# Fitting a nanobody to a ClpX-type ZB domain-containing protein

The site on this ClpX-type ZB domain-containing protein mixes hydrocarbon and aromatic side chains with exposed backbone and charges of both signs. The chemical problem is to cover the oily parts closely without stripping water from polar groups that get no partner in return.

Target sequence: MASKRYSGICSGCGKKSDKLTPYLGMLLCEECLKEVEELGIKLAKAIGKVFGVEEERAVEIYRESVKEVTKLYEKYIVDEKKDVG

Starting nanobody (VHH): QVQLQESGGGLVQAGGSLRLSCAASEHTVSTMLSGWFRQAPGKEREFVAAITKSGSSTYYADSVKGRFTISRDNAKRTQYLQMSSLKPEDTAVYYCAAVTIGVLGGLLGFEIYWGQGTQVTVSS

Modelled complex:
Amino acid sequence: MASKRYSGICSGCGKKSDKLTPYLGMLLCEECLKEVEELGIKLAKAIGKVFGVEEERAVEIYRESVKEVTKLYEKYIVDEKKDVG
Amino acid sequence: QVQLQESGGGLVQAGGSLRLSCAASEHTVSTMLSGWFRQAPGKEREFVAAITKSGSSTYYADSVKGRFTISRDNAKRTQYLQMSSLKPEDTAVYYCAAVTIGVLGGLLGFEIYWGQGTQVTVSS
Repeated sequence: MASKRYSGICSGCGKKSDKLTPYLGMLLCEECLKEVEELGIKLAKAIGKVFGVEEERAVEIYRESVKEVTKLYEKYIVDEKKDVG
Repeated sequence: QVQLQESGGGLVQAGGSLRLSCAASEHTVSTMLSGWFRQAPGKEREFVAAITKSGSSTYYADSVKGRFTISRDNAKRTQYLQMSSLKPEDTAVYYCAAVTIGVLGGLLGFEIYWGQGTQVTVSS
């Protein structure tokens, strides 16, 4: 399944880009996406520990949840960008 | 924001059963995990059970495995803890909790919400 790329301002660093990836309702450049995902995985492991969930499984749950939430927000973005040039 | 409300607590004799419910005030598609914790007087809050949003995976503390069952009904925005073979050491305030992930709020969109608690007392 090919992911779409967007043009605009990166939510992480504020730089202009035409290769932004949707992530949890953000639009992130490649560098910011890597950093945000790495930190998110660390947090997911810690939260999983509180909920009795092994690290690897916590990461799987996190990634599934991110995918679902990102798809919902991306659907919203597409509906609003009818006249995007 | 999300508010969680527990119900179903009460007084029950050892060996008995109770079903706790936890209703969410808002529909949210961002929930990763939800579950139950408990706190007895003078003790730290401890993990009891957890369930994924889809209901596909469940997790239990060793002390309750085989006796407690967690489940959820997403249409009603409610999760349940079926407690069976109750023991006096299960006496505690039971709190439901949910971990959400979203755009704004908490650290990188992570938020943990807690209910107000419901008392479960198991008499011998």

The structures and every shift in binding come from computation, and none is confirmed by measurement. Numbering is sequential along each chain and follows no antibody scheme. Each design edits the parent, meaning the best nanobody so far.

## CDR3 and its neighbouring loops

Problem: Would the L108I design outcompete the starting nanobody for the target?

Solution: Yes, it is predicted to, and it becomes the parent. In CDR3, Leu108 rests on the target's Leu39 and Leu43. Isoleucine gives up Leu43, keeps Leu39 and reaches the target's Leu24, Val36, Gly40 and Tyr62. Branching nearer the backbone probably suits this largely nonpolar patch. Elsewhere, binder Ile112 meets target Ile47, while binder Tyr59 loses its hydrogen bond to target Arg57.

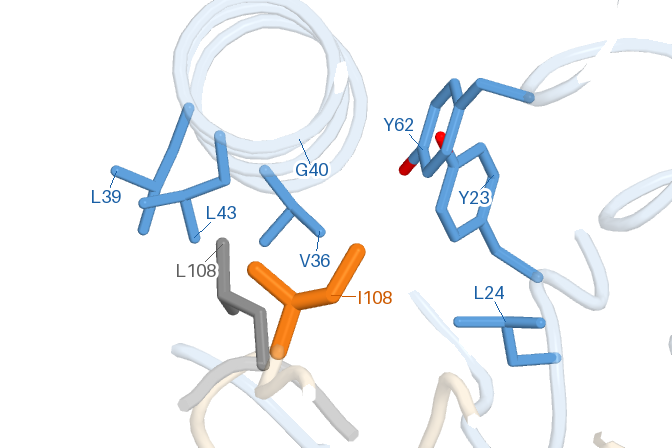
L108I near target Leu24, Val36, Leu39 and Tyr62, with the old side chain gray, the new one orange and target residues blue. Throughout, dashed lines are the polar contacts of just the one model drawn; the description keeps to bonds found in a majority of the models.

Problem: Does T52D weaken or strengthen the binder's association with the target?

Solution: The prediction is neither, so the parent stays. Like threonine, the CDR2 aspartate lies against target Ile61, and it adds a salt bridge to target Arg57. Binder Lys53 also pairs with target Glu68. The cost of dehydrating these charges may cancel their attraction.

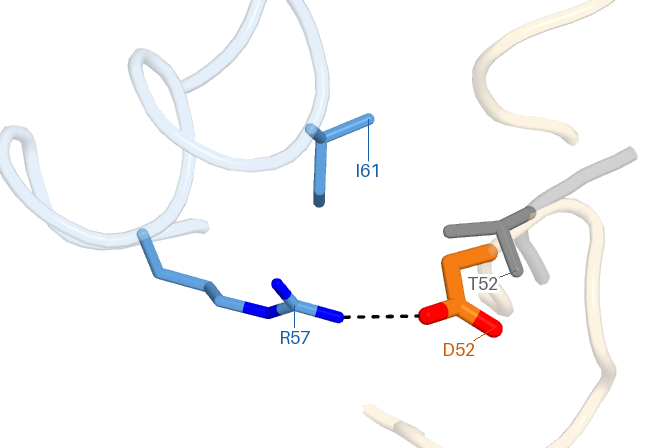
T52D beside target Arg57 and Ile61.

Problem: Does M32F/G102D/V103H strengthen or weaken the complex?

Solution: It greatly strengthens the modelled complex, and all three edits carry forward. In CDR1, Met32 touches the target's Ile61 and Ser65, whereas phenylalanine fits among Ala44, Ile47, Ile61 and Tyr62. In CDR3, Asp102 only grazes the target, as glycine does. His103 keeps valine's contact with target Met26, adds Tyr73 and hydrogen-bonds to the Gly25 backbone. Binder Tyr59 regains its bond to target Arg57. Fuller packing and new hydrogen bonds could both help, but no single edit can take the credit.

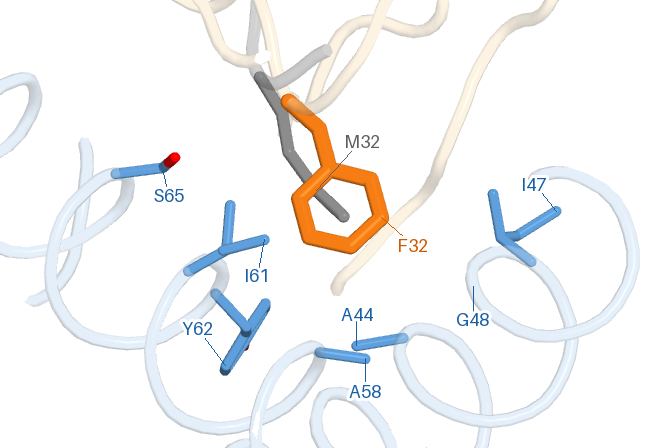
M32F among target Ala44, Ile47, Ile61 and Tyr62.

Problem: Is Y59K/I101V/F110L expected to increase affinity?

Solution: No, a large decrease is expected. In the parent, CDR2's Tyr59 contacts the target's Val53 and Arg57, while CDR3's Ile101 and Phe110 both lean on target Tyr62. The edits remove two rings and shorten a hydrophobic side chain, which may leave gaps. The design cannot be placed reliably on the target, so its contacts are unknown.

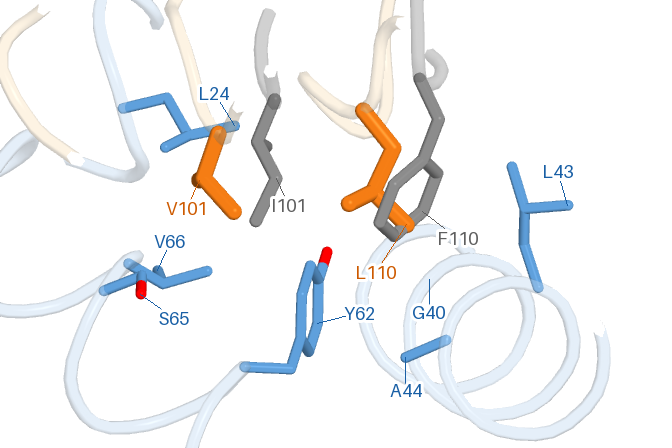
F110L and I101V near target Leu24, Leu43, Ala44 and Tyr62.

Problem: Would the L104E design outcompete the parent?

Solution: Probably not, as the two are predicted to be evenly matched. Neither leucine nor glutamate at this CDR3 position keeps a lasting contact with the target, so the new charge presumably stays in water. Leucine is kept.

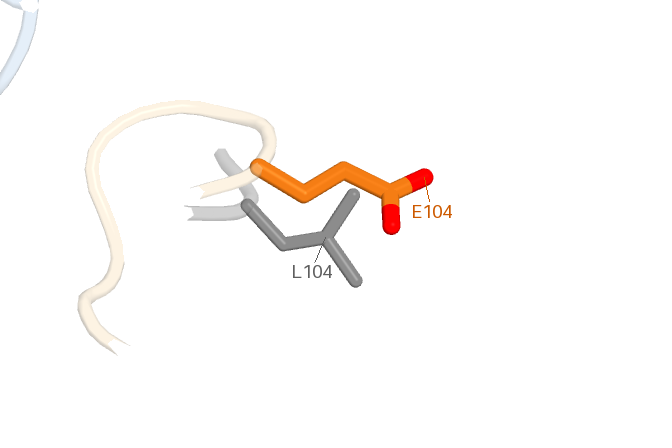
L104E, with no target residue close enough to draw.

Problem: Does L33I/Y59N/L107P weaken or strengthen the association?

Solution: It is predicted to weaken it greatly. CDR1's Ile33 retains leucine's contacts with target Phe51 and Val53, and CDR3's Pro107 settles on target Met26, which leucine only brushes. Asn59 trades tyrosine's contacts with target Val53 and Arg57 for hydrogen bonds to the Phe51 and Gly52 backbone. Binder His103 loses its bond to target Gly25. The missing ring or a proline-distorted loop could be responsible.

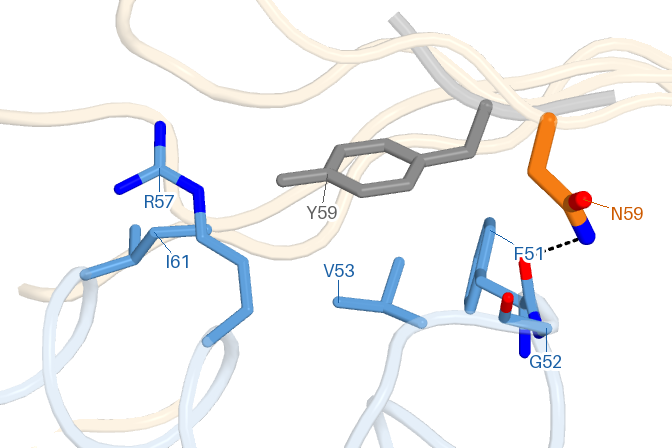
Y59N near target Phe51, Gly52, Val53 and Arg57.

Problem: Does G105L/I108L/F110I strengthen or weaken the complex?

Solution: It sharply weakens the predicted complex. These CDR3 edits add bulk where Gly105 skims target Ser11, undo the earlier edit at 108, and remove the ring lying on the target's Leu43, Ala44, Ile47 and Tyr62. No dependable binding geometry emerges, so the blame cannot be apportioned.

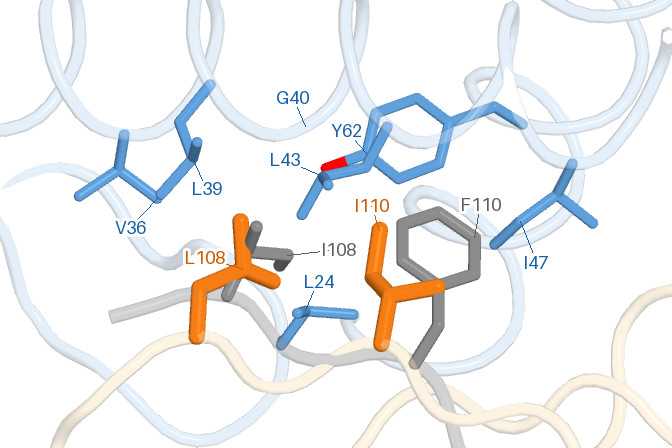
I108L and F110I near target Leu24, Leu39, Leu43, Ile47 and Tyr62.

## The CDR2 flank and the hydrophobic centre

Problem: Is Y59D expected to increase affinity?

Solution: No, affinity is expected to fall steeply. Tyr59 covers target Val53 and hydrogen-bonds to target Arg57. Aspartate could in principle pair with that arginine, but it lacks the ring's breadth. The model finds no trustworthy placement, so that explanation is tentative.

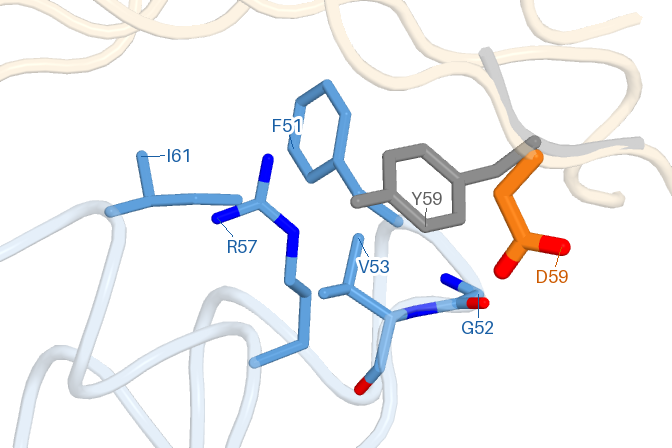
Y59D laid onto the parent's pose, near target Val53 and Arg57.

Problem: Would the G109V design outcompete the parent?

Solution: Yes, the prediction favors it, and it becomes the parent. Neither glycine nor valine holds a steady contact with the target, so contacts do not explain the gain. Valine may restrict the CDR3 backbone between binder Ile108 and Phe110, helping to position both.

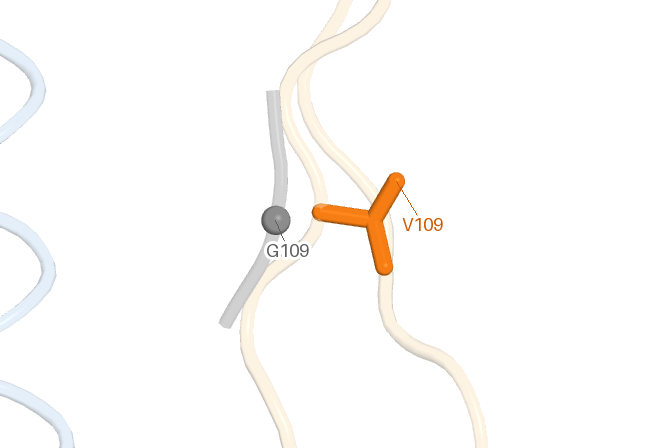
G109V, with no target residue close enough to draw.

Problem: Does L33F/S34I/G106R weaken or strengthen the association?

Solution: The computed association is much weaker. In CDR1, Phe33 keeps leucine's contacts with target Phe51 and Val53 and adds Ile61, while Ile34 loses serine's faint touch on Phe51. In CDR3, Arg106 hydrogen-bonds to the backbone of target Gly12, replacing glycine's glancing contacts. Binder Ala97 leaves target Phe51, and the salt bridge from binder Lys53 to target Glu68 breaks. The combined bulk may unsettle the fit.

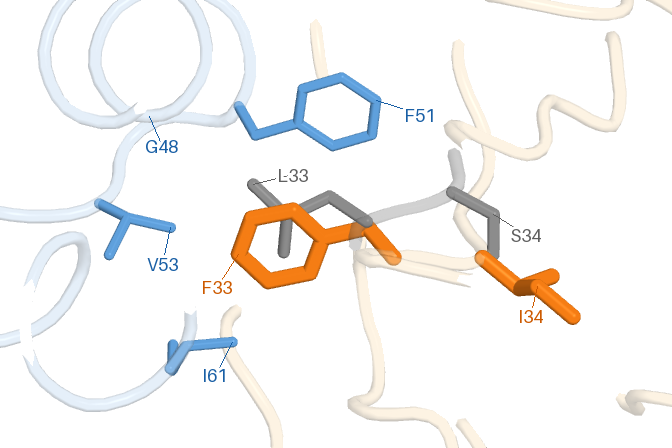
L33F and S34I near target Phe51, Val53 and Ile61.

Problem: Does Y59R strengthen or weaken the complex?

Solution: It weakens the modelled complex severely. Tyrosine now lies across the target's Gly52, Val53 and Arg57. Arginine keeps Gly52 and forms a salt bridge with target Glu54, but leaves Val53 and brings positive charge close to Arg57. Repulsion may add to the cost of losing the ring.

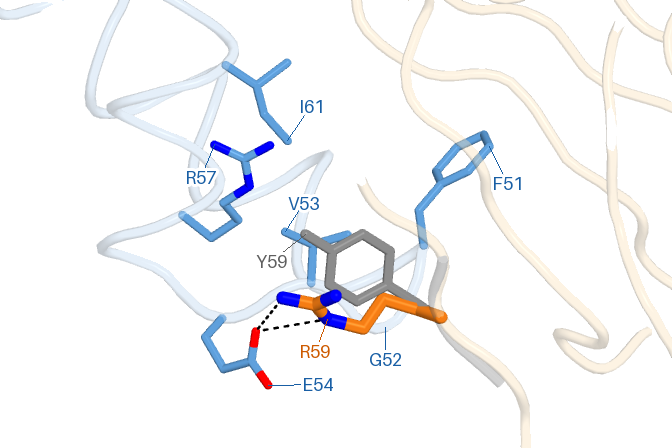
Y59R near target Gly52, Glu54 and Arg57.

Problem: Is Y59D expected to increase affinity in the parent that carries Val109?

Solution: No, a large drop is again expected. Here aspartate does form a salt bridge with target Arg57 and touches Val53, though it loses Gly52. Since both signs of charge fare badly, the likeliest reading is that this spot needs tyrosine's broad, flat surface more than an ion pair.

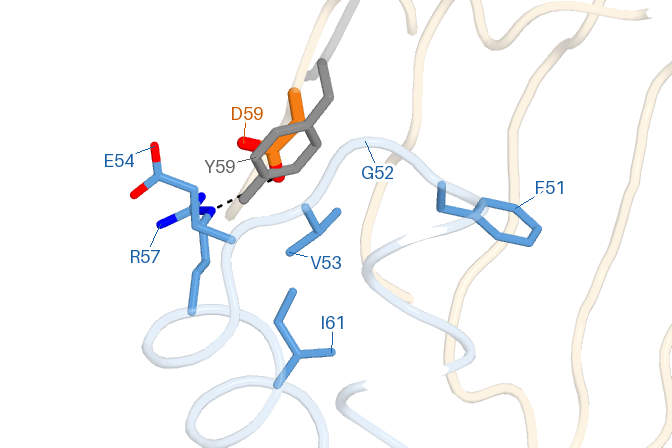
Y59D near target Val53, Glu54 and Arg57.

Problem: Would the S34W/I101V/D102Q design outcompete the parent?

Solution: No, it is predicted to lose by a wide margin. In the parent, Ser34 just reaches target Phe51, Ile101 sits against target Leu24 and Tyr62, and Asp102 hydrogen-bonds to target Tyr73. Tryptophan might crowd the first spot, valine underfill the second and glutamine alter the bond. With no reliable model of the complex, these remain guesses.

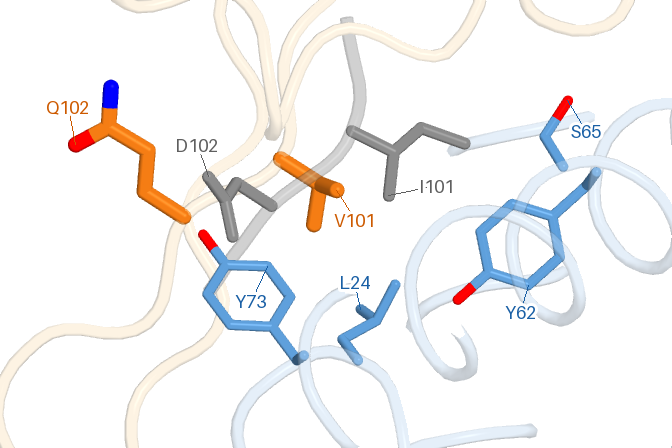
I101V and D102Q near target Leu24, Tyr62 and Tyr73.

## CDR1 and the target's helical face

Problem: Does V29P weaken or strengthen the association?

Solution: Neither, by the prediction, so valine stays. Val29 in CDR1 brushes the target's Glu68 and Val69, while proline rests on Leu72. Exchanging one small peripheral contact for another seems to matter little.

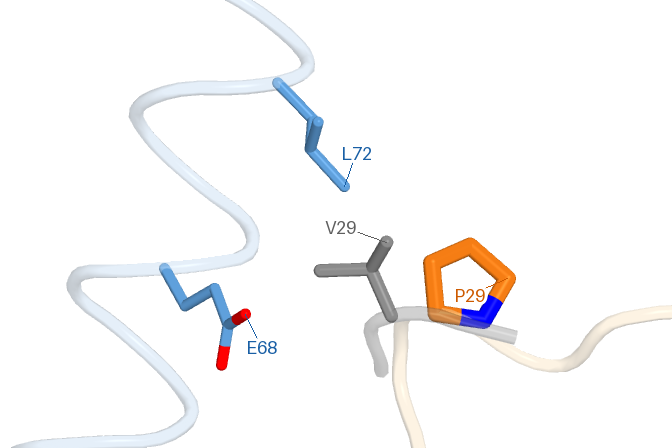
V29P near target Glu68 and Leu72.

Problem: Does T52L strengthen or weaken the complex?

Solution: The predicted complex is far weaker. Leucine keeps threonine's contact with target Ile61 and adds one with Arg57, so lost contacts are not the explanation. Since aspartate is tolerated here, the position may need a compact polar group beside the arginine.

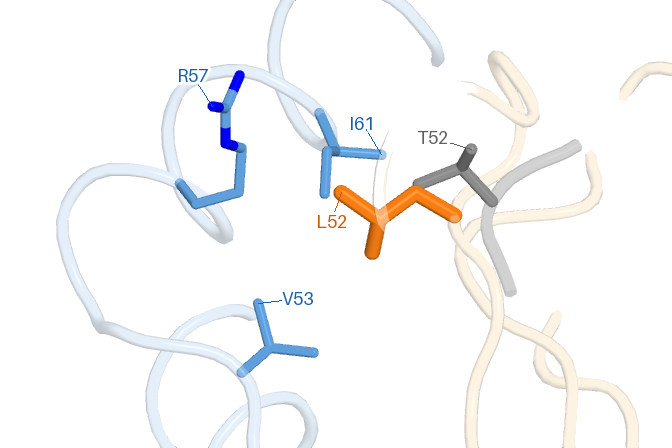
T52L near target Val53, Arg57 and Ile61.

Problem: Is T31I expected to increase affinity?

Solution: No, little change is expected, and threonine remains. Both side chains at this CDR1 position only skim target Ser65, so the added hydrocarbon apparently finds nothing to cover.

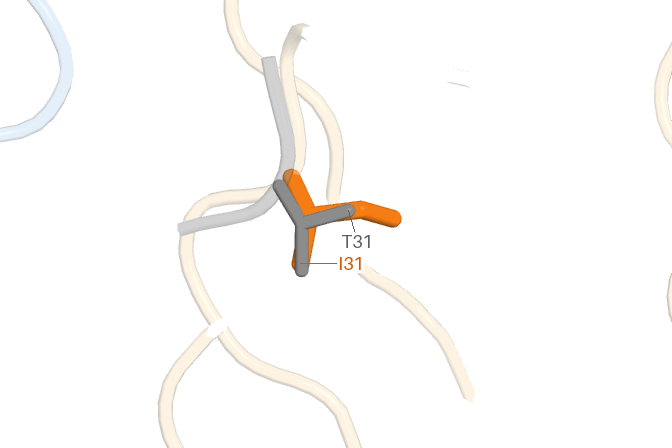
T31I, with no target residue close enough to draw.

Problem: Would the F110V design outcompete the parent?

Solution: No, it is predicted to fall far behind. Valine still touches the target's Leu43 and Ile47 but misses Ala44 and Tyr62, and binder Lys53 loses its salt bridge to target Glu68. This single edit suggests that hydrophobicity is not enough without the ring's size and shape, consistent with the combinations containing leucine or isoleucine here.

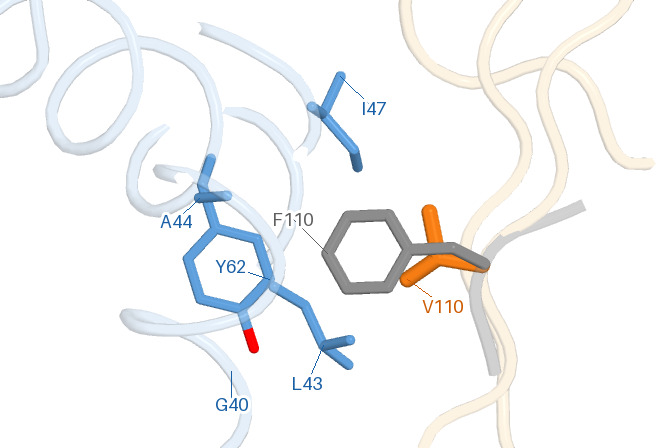
F110V among target Leu43, Ala44, Ile47 and Tyr62.

Problem: Does F32Y weaken or strengthen the association?

Solution: It does neither in the computation, and phenylalanine stays. Tyrosine preserves the ring's contacts with the target's Ala44, Ile47, Ile61 and Tyr62, and hydrogen-bonds to the backbone of target Ala44 and Ala58. Those bonds may only repay the cost of taking its hydroxyl out of water.

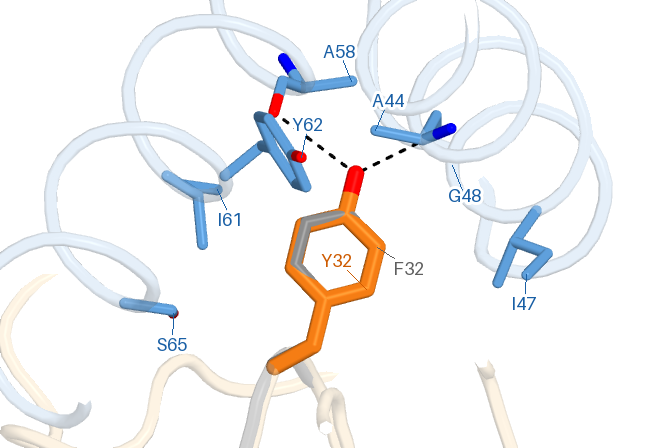
F32Y near target Ala44, Ile47, Ala58, Ile61 and Tyr62.

Problem: Does A50I/V99L/I108E strengthen or weaken the complex?

Solution: It is predicted to weaken it greatly. CDR2's Ala50 and CDR3's Val99 already touch target Phe51, so larger side chains may crowd it. Glutamate puts a charge where Ile108 now meets the target's Tyr23, Val36 and Gly40. The design's position on the target is too uncertain to test either idea.

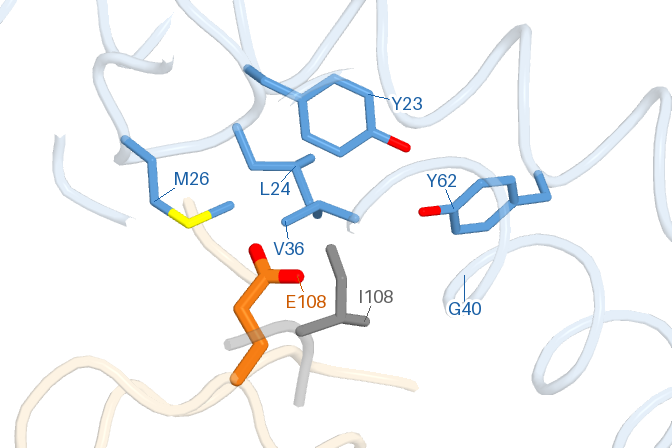
I108E near target Tyr23, Leu24, Val36 and Gly40.

## The whole interface

The best design carries M32F/G102D/V103H/L108I/G109V. It is predicted to bind far better than the starting nanobody, and its interface is modelled with confidence.

Final sequence: QVQLQESGGGLVQAGGSLRLSCAASEHTVSTFLSGWFRQAPGKEREFVAAITKSGSSTYYADSVKGRFTISRDNAKRTQYLQMSSLKPEDTAVYYCAAVTIDHLGGLIVFEIYWGQGTQVTVSS

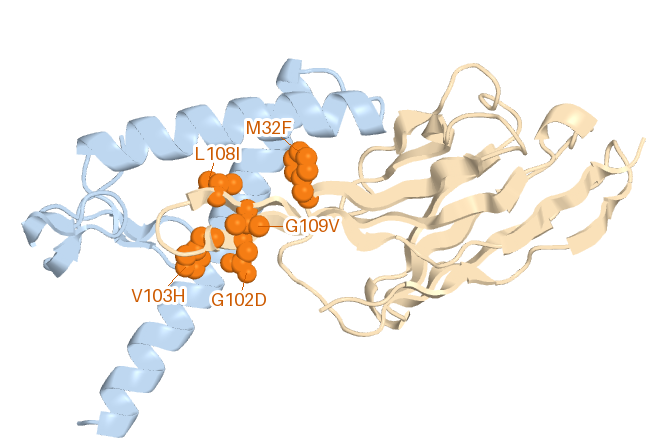
The final complex, with the target pale blue, the binder pale orange and side chains that differ from the start as orange spheres.

The predictions favor a closely fitted hydrophobic centre. Binder Phe110 and an aromatic ring at 32, either phenylalanine or tyrosine, share the target's Ala44, Ile47 and Tyr62. Isoleucine is preferred to leucine at 108, beside target Val36 and Gly40, and valine to glycine at 109. Binder Leu33, Phe37, Phe47, Ala50, Ala97 and Val99 surround target Phe51, and Ile101 covers target Leu24 and Tyr62, though none is tested alone.

At the margins, the predictions favor Tyr59 over the target's Gly52, Val53 and Arg57, and a small polar residue at 52. Binder Asp102 and His103 hydrogen-bond to target Tyr73 and Gly25, and Lys53 pairs with target Glu68, with their individual worth unknown. Binder positions 29, 31 and 104 tolerate the edits tried.

The predictions argue against shrinking Phe110, replacing Tyr59 with a charge or putting leucine at 52, and more tentatively against adding bulk around target Phe51. They favor keeping the rings and their packing over trading them for an extra salt bridge or hydrogen bond.